Minibinder mutations against a mitochondrial transcription termination factor

An arginine with a phenylalanine as its neighbour stands out among the helices of this site, offering a positive charge right beside a nonpolar surface. The target is transcription termination factor 3, mitochondrial-like, from Ptychodera flava, and the sequence may cover only one domain. The binder is a 63-residue protein with three helices.

Target sequence: MRFSAKECKALVLSQPRVLQTGRYKLLSTFDYLHNTVGITHTQFVQFPQVFRSSLPRIKERHQYLVKLERAQYDPTKPGYISLEALFKQPDEVFCKDVAKTSILEFNNFLKTL

Starting binder sequence: MSIMEMLGEVENEEDLEEIERIFLEAVKNMDLNDPKVREGISNVALVHMAMLLWLREQKRRQQ

Folding the sequences together gives this model.
């Protein structure tokens, strides 16, 4: 049995993990990170797991880093923060290691959103 | 240049079509029983689909 190029595409691109992520979430996450946050295509390919993560969490953490004047994602700049920090660690670790603030301060900030 | 690195330089849908051809050809030679291979395929598929949807949405917004 031979598969056409179209059938091979359907088999490869219809992987269950891709289907479970949902097209709206993929678009929303890419659009926010690229157009609002300024994340480059090169940075996306380094952390593909961002598309399986919580967009609300990404938004909260980015907005908090903006408030702290620490939202720098360009790796050539001092104080740069990896894209991974927006989605990976629990809030306690994010506050301690990335934001350099208490979790109480972060939780108080979230009340203002 | 790896497929992920090519995806990082995509500017338009034609770039994505070319990368898709390269990816589908490469998959023919991969061991799909290997979980690491399947994870790599899933990551490429996620990024490819996200970029495609985003490029189409930018085009839609221009109209």
């Amino acid at each position: 049995m031979r598969f056409s190029a179209k059938e091979c595409k359907a088999l490869v691109l219809s992987q269950p993990r891709v289907l479970q992520t949902g097209r709206y979430k993929l678009l929303s996450t890419f659009d926010y990170l690229h157009n609002t946050v300024g994340i480059t295509h090169t940075q996306f390919v380094q952390f593909p797991q961002v598309f399986r993560s919580s967009l609300p969490r990404i938004k909260e953490r980015h907005q908090y880093l903006v408030k702290l004047e620490r939202a720098q994602y360009d790796p050539t700049k001092p104080g740069y923060i990896s894209l991974e920090a927006l989605f990976k660690q629990p809030d306690e670790v994010f506050c301690k290691d990335v934001a350099k603030t208490s979790i109480l301060e972060f939780n108080n900030f979230l009340k203002t959103l | 240049m790896s497929i992920m690195e090519m995806l990082g330089e995509v500017e338009n849908e034609e770039d994505l079509e070319e990368i898709e051809r390269i990816f589908l050809e490469a998959v023919k030679n991969m061991d799909l029983n290997d979980p690491k291979v399947r994870e790599g395929i899933s990551n490429v598929a996620l990024v490819h689909m996200a970029m495609l949807l985003w490029l189409r949405e930018q085009k839609r917004r221009q109209q």

All structures here are computed, so every effect on binding is a prediction and none is a measurement.

At the start, the binder's third helix makes most of the contacts. Its Ser42 and Asn43 hydrogen-bond to target Arg52, its Ala50 lies against target Phe51, and its Trp54 rests on target Leu27, Phe30, Asp31 and His34. Each mutant is built from, and compared with, the best design so far, called the working design. All mutations are in the binder.

Mutant 1. It seems from the prediction that R61H, placed in the working design, is unfavorable to binding. Binder Arg61, near the end of helix 3, forms a salt bridge with target Asp31. Histidine is shorter and mostly uncharged, so it probably cannot keep that pairing, and the mutant finds no reliable placement on the target. Arg61 stays.

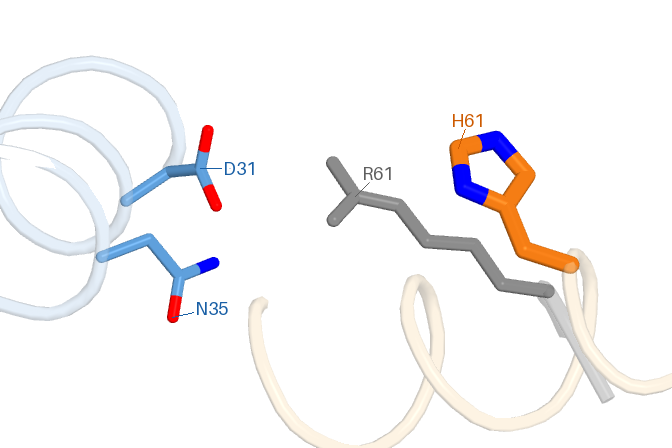
R61H beside target Asp31 and Asn35, with the old side chain gray, the new one orange and target residues blue, as in all the close-ups. Throughout, dashed lines are the polar contacts of just the one model drawn; a bond that most other predictions lack is treated as absent in the text.

Mutant 2. The variant with E20R and L46F behaves as a severely compromised binder in the model. Binder Glu20, on helix 2, pairs with target Lys9, while Leu46, on helix 3, packs against target Val18 and Arg52. Arginine would set like charges together and phenylalanine may crowd its niche. With no dependable complex to inspect, either could be responsible, and both are dropped.

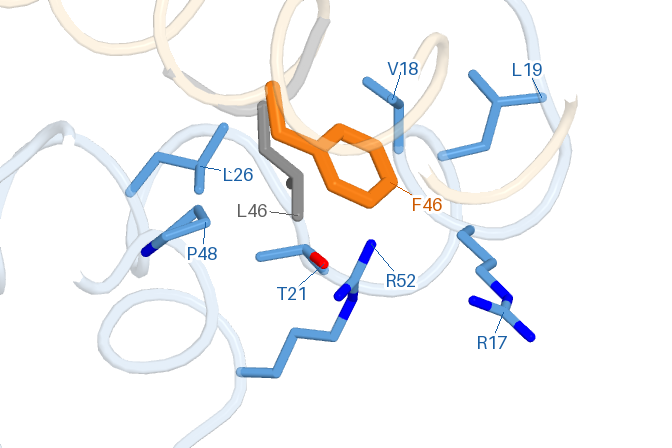
L46F laid onto the earlier design's pose, among target Val18, Leu19, Leu26, Pro48 and Arg52.

Mutant 3. For predicted binding, N43V with Q58N is very harmful. Binder Asn43 sits against target Pro48 and hydrogen-bonds to Arg52, a bond valine's side chain cannot make. Binder Gln58 only grazes target Asp31 and Asn35. Position 43 is therefore the likelier cause, though the mutant's placement is uncertain and the mutations are not separated. Neither is kept.

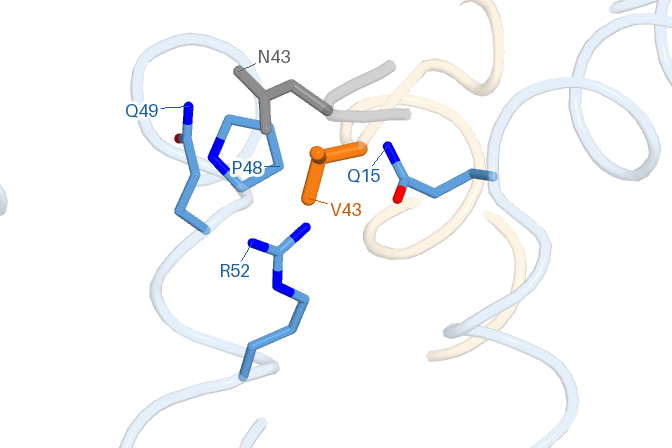
N43V near target Gln15, Pro48, Gln49 and Arg52.

Mutant 4. With E20A and M49L set against the working design, the computed outcome is positive for binding. Alanine gives up the salt bridge to target Lys9 and makes no lasting contact. Leu49, on helix 3, packs against target Leu26 as methionine did, and binder Val47 gains contact with target Phe51. The less flexible leucine may seat the helix better, but the credit belongs to the pair. Both enter the working design.

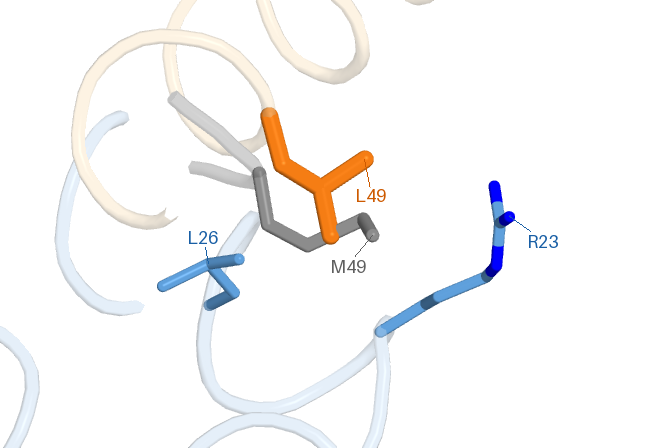
M49L beside target Arg23 and Leu26.

Mutant 5. Should I41K and Q58R be made, recognition of the target is expected to deteriorate sharply. Both positions lie on helix 3 at the fringe of the interface, Ile41 brushing target Ser14 and Gln58 brushing Asp31 and Asn35. Such light contacts do not explain why no convincing complex forms. Added positive charge may suit this lysine- and arginine-rich target poorly. The pair is discarded.

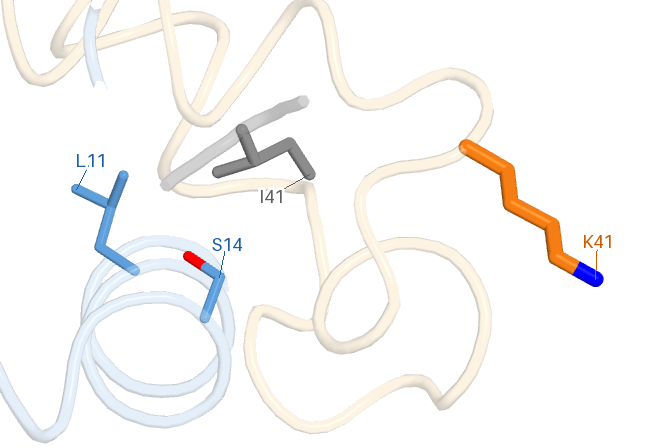
I41K laid onto the earlier design's pose, near target Leu11 and Ser14.

Mutant 6. M51Y and R61H together appear strongly unfavorable to modelled binding, leaving no trustworthy pose. Binder Met51 fits against target Phe30 and His41, where a rigid tyrosine ring may be harder to accommodate. His61 again forfeits the charge that pairs with target Asp31. The drop exceeds that of R61H alone, hinting at a cost from tyrosine, although the background has also changed. Neither is retained.

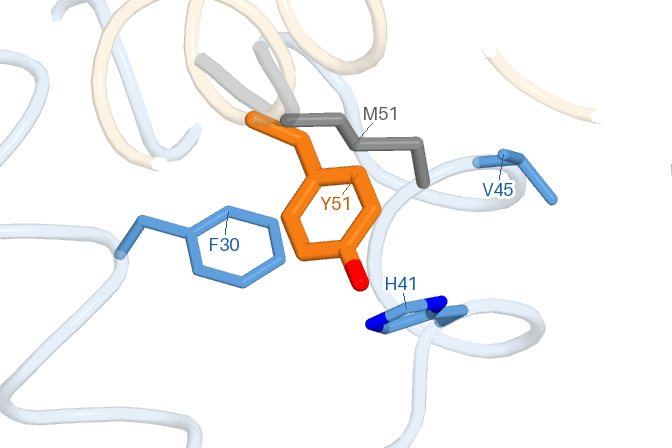
M51Y laid onto the earlier design's pose, beside target Phe30, His41 and Val45.

Mutant 7. Variant N43D behaves as a much poorer binder in the prediction. Binder Asn43 packs on target Pro48 and hydrogen-bonds to Arg52, and aspartate offers nearly the same shape with a complementary charge. Even so, the mutant has no well-defined position on the target. The original contacts do not account for this, and Asn43 stays.

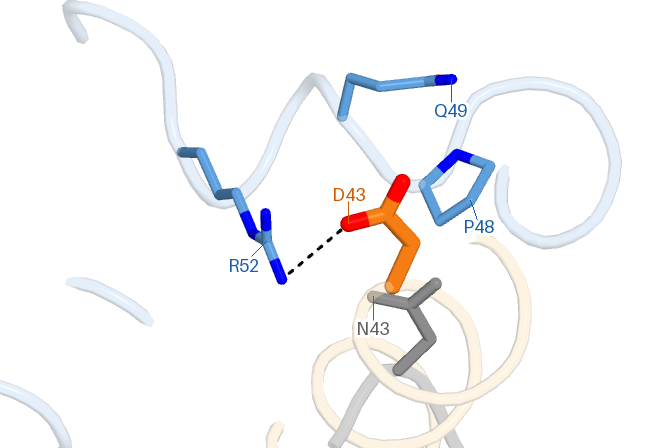
N43D near target Pro48, Gln49 and Arg52.

Mutant 8. For computed binding, S42E is harmful. Binder Ser42 touches target Gln15 and hydrogen-bonds to Arg52, whereas the longer glutamate settles on no partner. A useful bond thus seems to be lost with nothing in return, and the mutation is set aside.

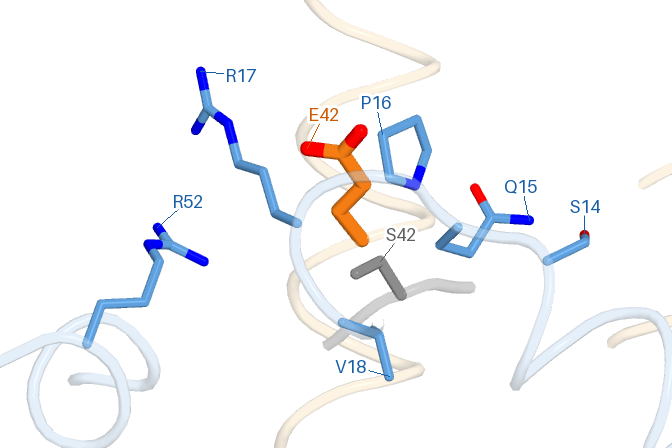
S42E near target Ser14, Gln15, Val18 and Arg52.

Mutant 9. When G8A and S42E are computed against the working design, the outcome is positive for binding. On helix 1, Ala8 packs against target Val45, which glycine hardly reached. Glu42 now forms salt bridges with target Arg2 and Arg52, packs on Phe3 and hydrogen-bonds to its backbone. Binder Val27, Arg38 and Ile41 gain contacts with target Val12, Ala5 and Cys8, respectively, while binder Leu53 loses Leu26. Only Ala8 distinguishes this mutant from the previous one, so its methyl group or helix preference plausibly helps bring Glu42 into position. Both are carried forward.

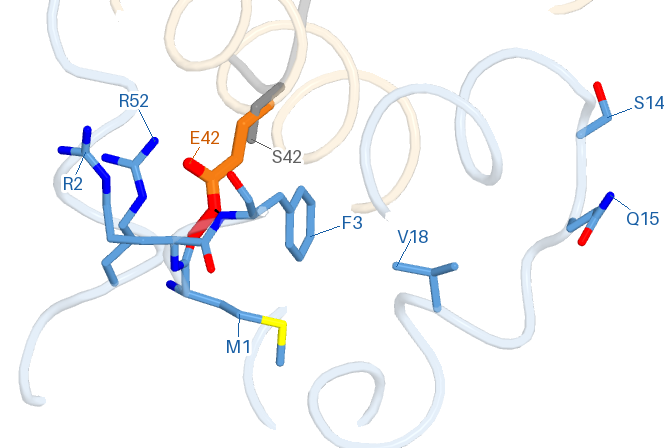
S42E with target Met1, Arg2, Phe3, Gln15 and Arg52.

Mutant 10. Should N43D be made in this working design, recognition of the target is predicted to improve. Binder Asp43 keeps the packing on target Pro48 and turns the hydrogen bond with Arg52 into a salt bridge. The same mutation fared badly in mutant 7, before Ala8 and Glu42 were present. Perhaps the charge pays off only once that end of helix 3 is held against the target. Asp43 is adopted.

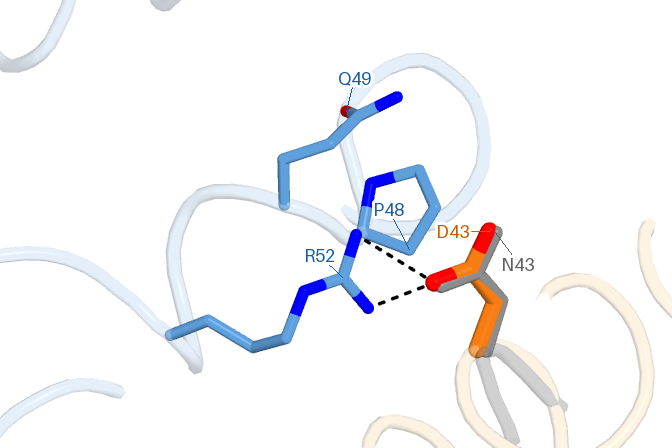
N43D beside target Pro48, Gln49 and Arg52.

Mutant 11. It seems that L46I and L49E, placed together in the working design, favor predicted binding. Ile46 keeps target Leu26 but trades Leu19 and Arg52 for Phe51, a good nonpolar partner. Glu49 keeps target Leu19 and Leu26 and adds Pro16. It forms no salt bridge, so its carbon stem may be the useful part. Binder Glu42 renews its bonds to target Arg2 and the Phe3 backbone, and binder Leu53 moves from Leu27 to Leu26. The two mutations cannot be credited separately, and both are kept.

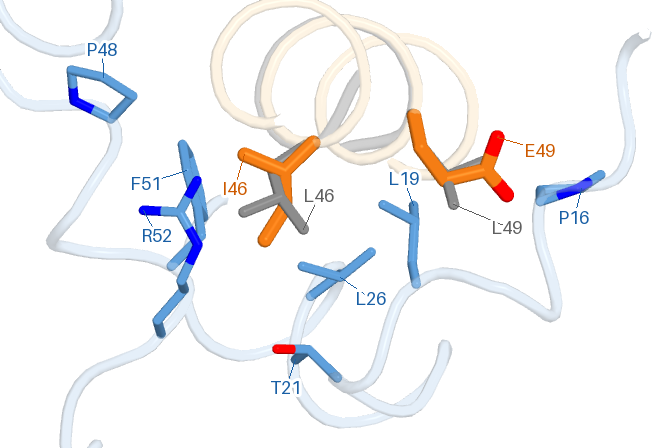
L46I and L49E among target Pro16, Leu19, Leu26, Phe51 and Arg52.

Mutant 12. The variant carrying E49W and R61H behaves as a badly compromised binder in the model. Trp49 still touches target Leu19 and Leu26 but exchanges Pro16 for Arg23. His61 loses the salt bridge to target Asp31, and binder Trp54 loses contact with Asn35. R61H is already costly alone, so the bulky tryptophan's share is unclear. The working design is unchanged.

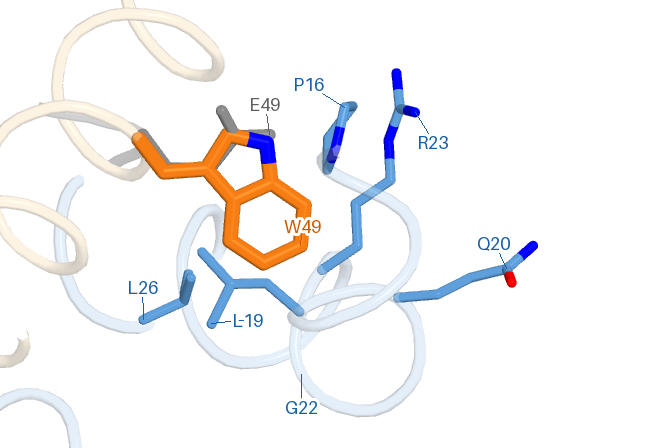
E49W near target Pro16, Leu19, Arg23 and Leu26.

Mutant 13. For modelled binding, E39D with A50V is very harmful. The shorter Asp39 loses the salt bridge that binder Glu39 makes with target Arg2. Val50 touches target Phe30 and Phe44 as well as Phe51, but the binder shifts. Despite some new contacts along helix 3, binder Met4 loses target Pro48, Leu24 loses Val12, and Val10 loses its backbone hydrogen bond to His41. Valine may be wedging the helix out of place, though it is not tested alone. Both are dropped.

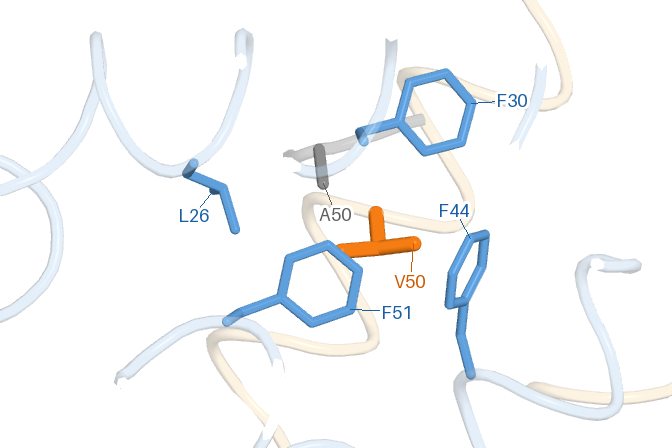
A50V among target Leu26, Phe30, Phe44 and Phe51.

Mutant 14. With A8I and A50F compared against the working design, the computed outcome is strongly negative for binding. The two binder alanines lie against target Val45 and Phe51, respectively, and enlarging both leaves no credible complex. A reasonable inference is that at least one spot has little spare room, in line with the Val50 mutant. Both alanines remain.

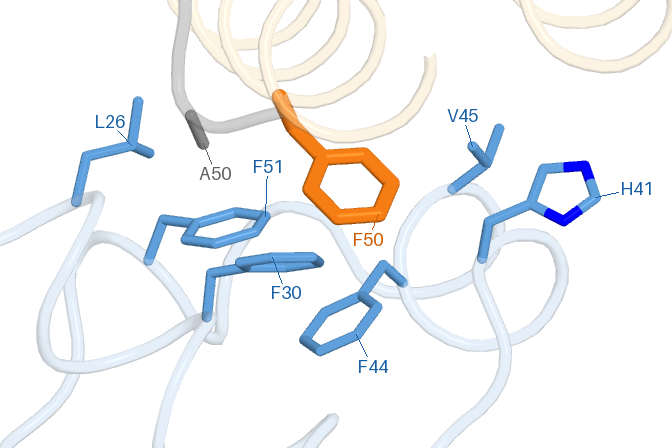
A50F near target Leu26, Phe30, Phe44 and Phe51.

Mutant 15. Should V10I and E42Q be made, recognition of the target is expected to deteriorate. Val10, in the binder's first loop, makes a backbone hydrogen bond to target His41, which Ile10 only skims. Neutral Gln42 holds none of glutamate's contacts with target Arg2 and Phe3. Binder Val27 also loses target Val12, and Arg38 loses Cys8 and the Phe3 backbone. Either mutation could contribute, and neither is kept.

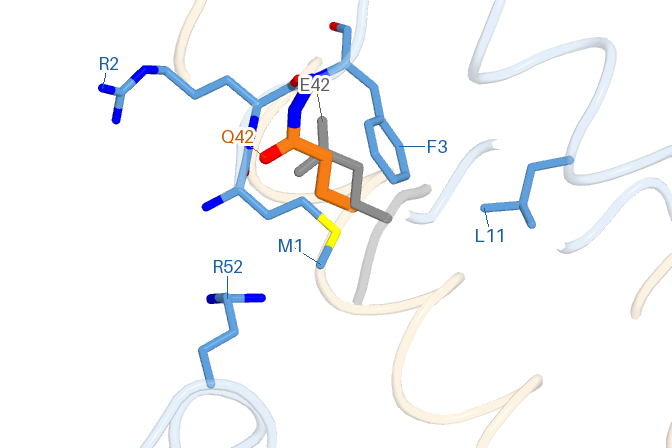
E42Q near target Met1, Arg2, Phe3, Leu11 and Arg52.

Mutant 16. The reversion E42S, placed in the working design, seems unfavorable to predicted binding. Serine recovers its hydrogen bond to target Arg52 but gives up Arg2 and Phe3. Binder Leu24 gains target Lys9, while Val27 loses Val12 and Arg38 loses Ser4 and the Phe3 backbone. This single mutation shows that Glu42 contributes in the present background, probably by reaching the target's N-terminal loop. Glu42 stays.

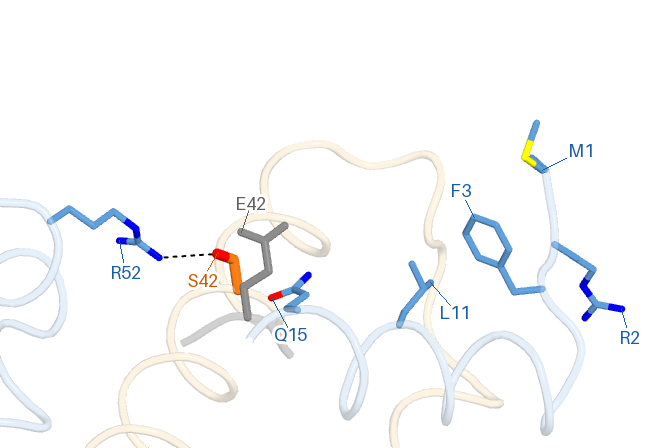
E42S near target Arg2, Phe3, Gln15 and Arg52.

Mutant 17. The variant with A45L and L53F behaves as a far poorer binder in the prediction. On helix 3, Ala45 packs against target Leu11, and Leu53 against Arg23 and Leu26. Both replacements add bulk where the surfaces already meet, and no reliable pose emerges. Crowding is plausible but cannot be assigned to either position. The pair is discarded.

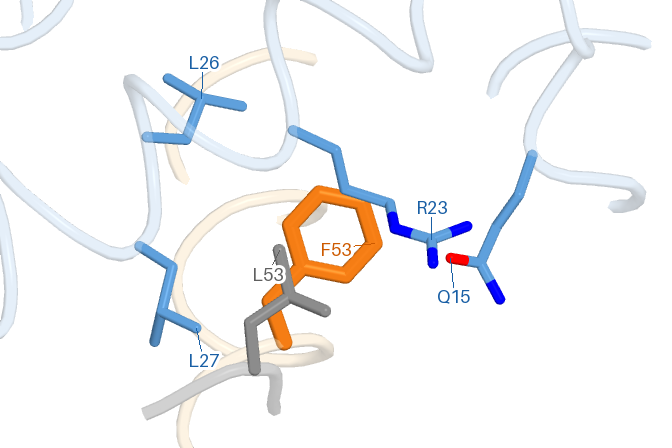
L53F near target Gln15, Arg23, Leu26 and Leu27.

Mutant 18. For computed binding, N33V with E49W is very harmful. Binder position 33, in a loop, has no stable target contact as either residue. Trp49 keeps only target Leu26, losing Pro16 and Leu19. The binder shifts, with Met4 leaving target Pro48 and both Leu24 and Val27 leaving Val12. Since both Trp49 mutants fare badly, the large ring is the likelier cause, although an effect on the loop remains possible. Neither mutation is retained.

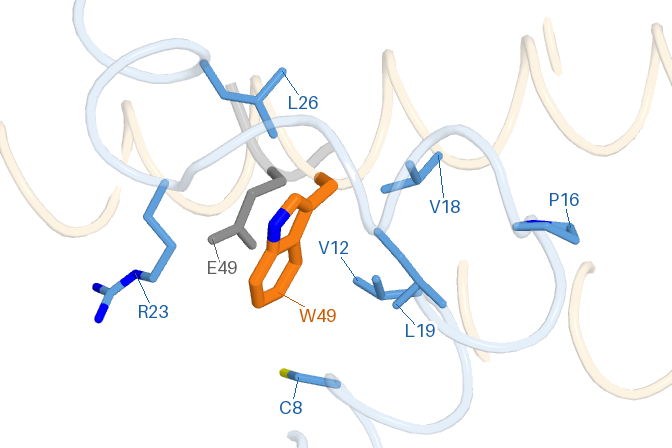
E49W near target Pro16, Val18, Leu19, Arg23 and Leu26.

Mutant 19. With E39A and E42M set against the working design, the computed outcome is flat for binding. Both salt bridges from these positions to target Arg2 disappear, as does the hydrogen bond from position 42 to the Phe3 backbone. Met42 instead packs against target Phe3 and Leu19. Nonpolar packing may make up for the lost polar bonds, so charge is evidently not essential at these two positions. With no gain, the working design stands.

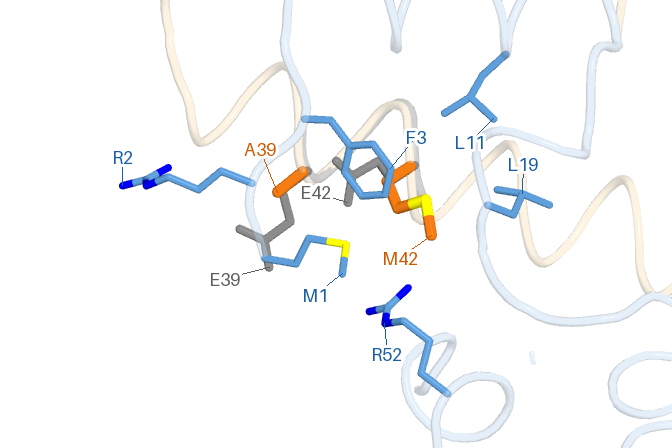
E42M and E39A near target Arg2, Phe3, Leu11, Leu19 and Arg52.

The best design overall is mutant 11, which is predicted to bind far better than the start and has a confidently modelled interface. Its differences from the starting sequence are G8A, E20A, S42E, N43D, L46I and M49E.

Final binder sequence: MSIMEMLAEVENEEDLEEIARIFLEAVKNMDLNDPKVREGIEDVAIVHEAMLLWLREQKRRQQ

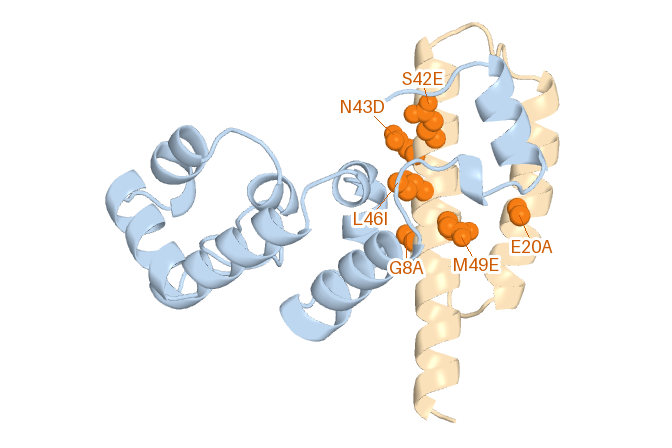
The whole final complex, with the target pale blue, the binder pale orange and the side chains that differ from the start shown as orange spheres.

The predictions favor a binder whose third helix carries the interface, with charge pairs at its ends and close packing between them. At one end, binder Asp43 pairs with target Arg2 and Arg52, and Glu42 reaches Arg2 and Phe3. Each acid helps only in designs that have Ala8 against target Val45, and Met42 with Ala39 is an equally rated alternative to the two glutamates. At the other end, binder Arg61 supplies a positive charge for target Asp31, next to the broad contact made by Trp54, which is never varied.

In the middle, the models favor moderate side chains at binder positions 46, 49, 51 and 53, here isoleucine, glutamate, methionine and leucine, against target Leu19, Leu26, Phe30 and Phe51. Small alanines suit positions 45 and 50. From the other helices and the first loop, binder Met4, Val10, Leu24 and Val27 support the pose, while the starting salt bridge to target Lys9 is dispensable.

The predictions argue against histidine at 61, a return to serine at 42 once Ala8 is present, and added bulk on the packed face. Every mutant that introduces an aromatic ring at 46, 49, 50, 51 or 53 fares much worse, though each also carries a second mutation.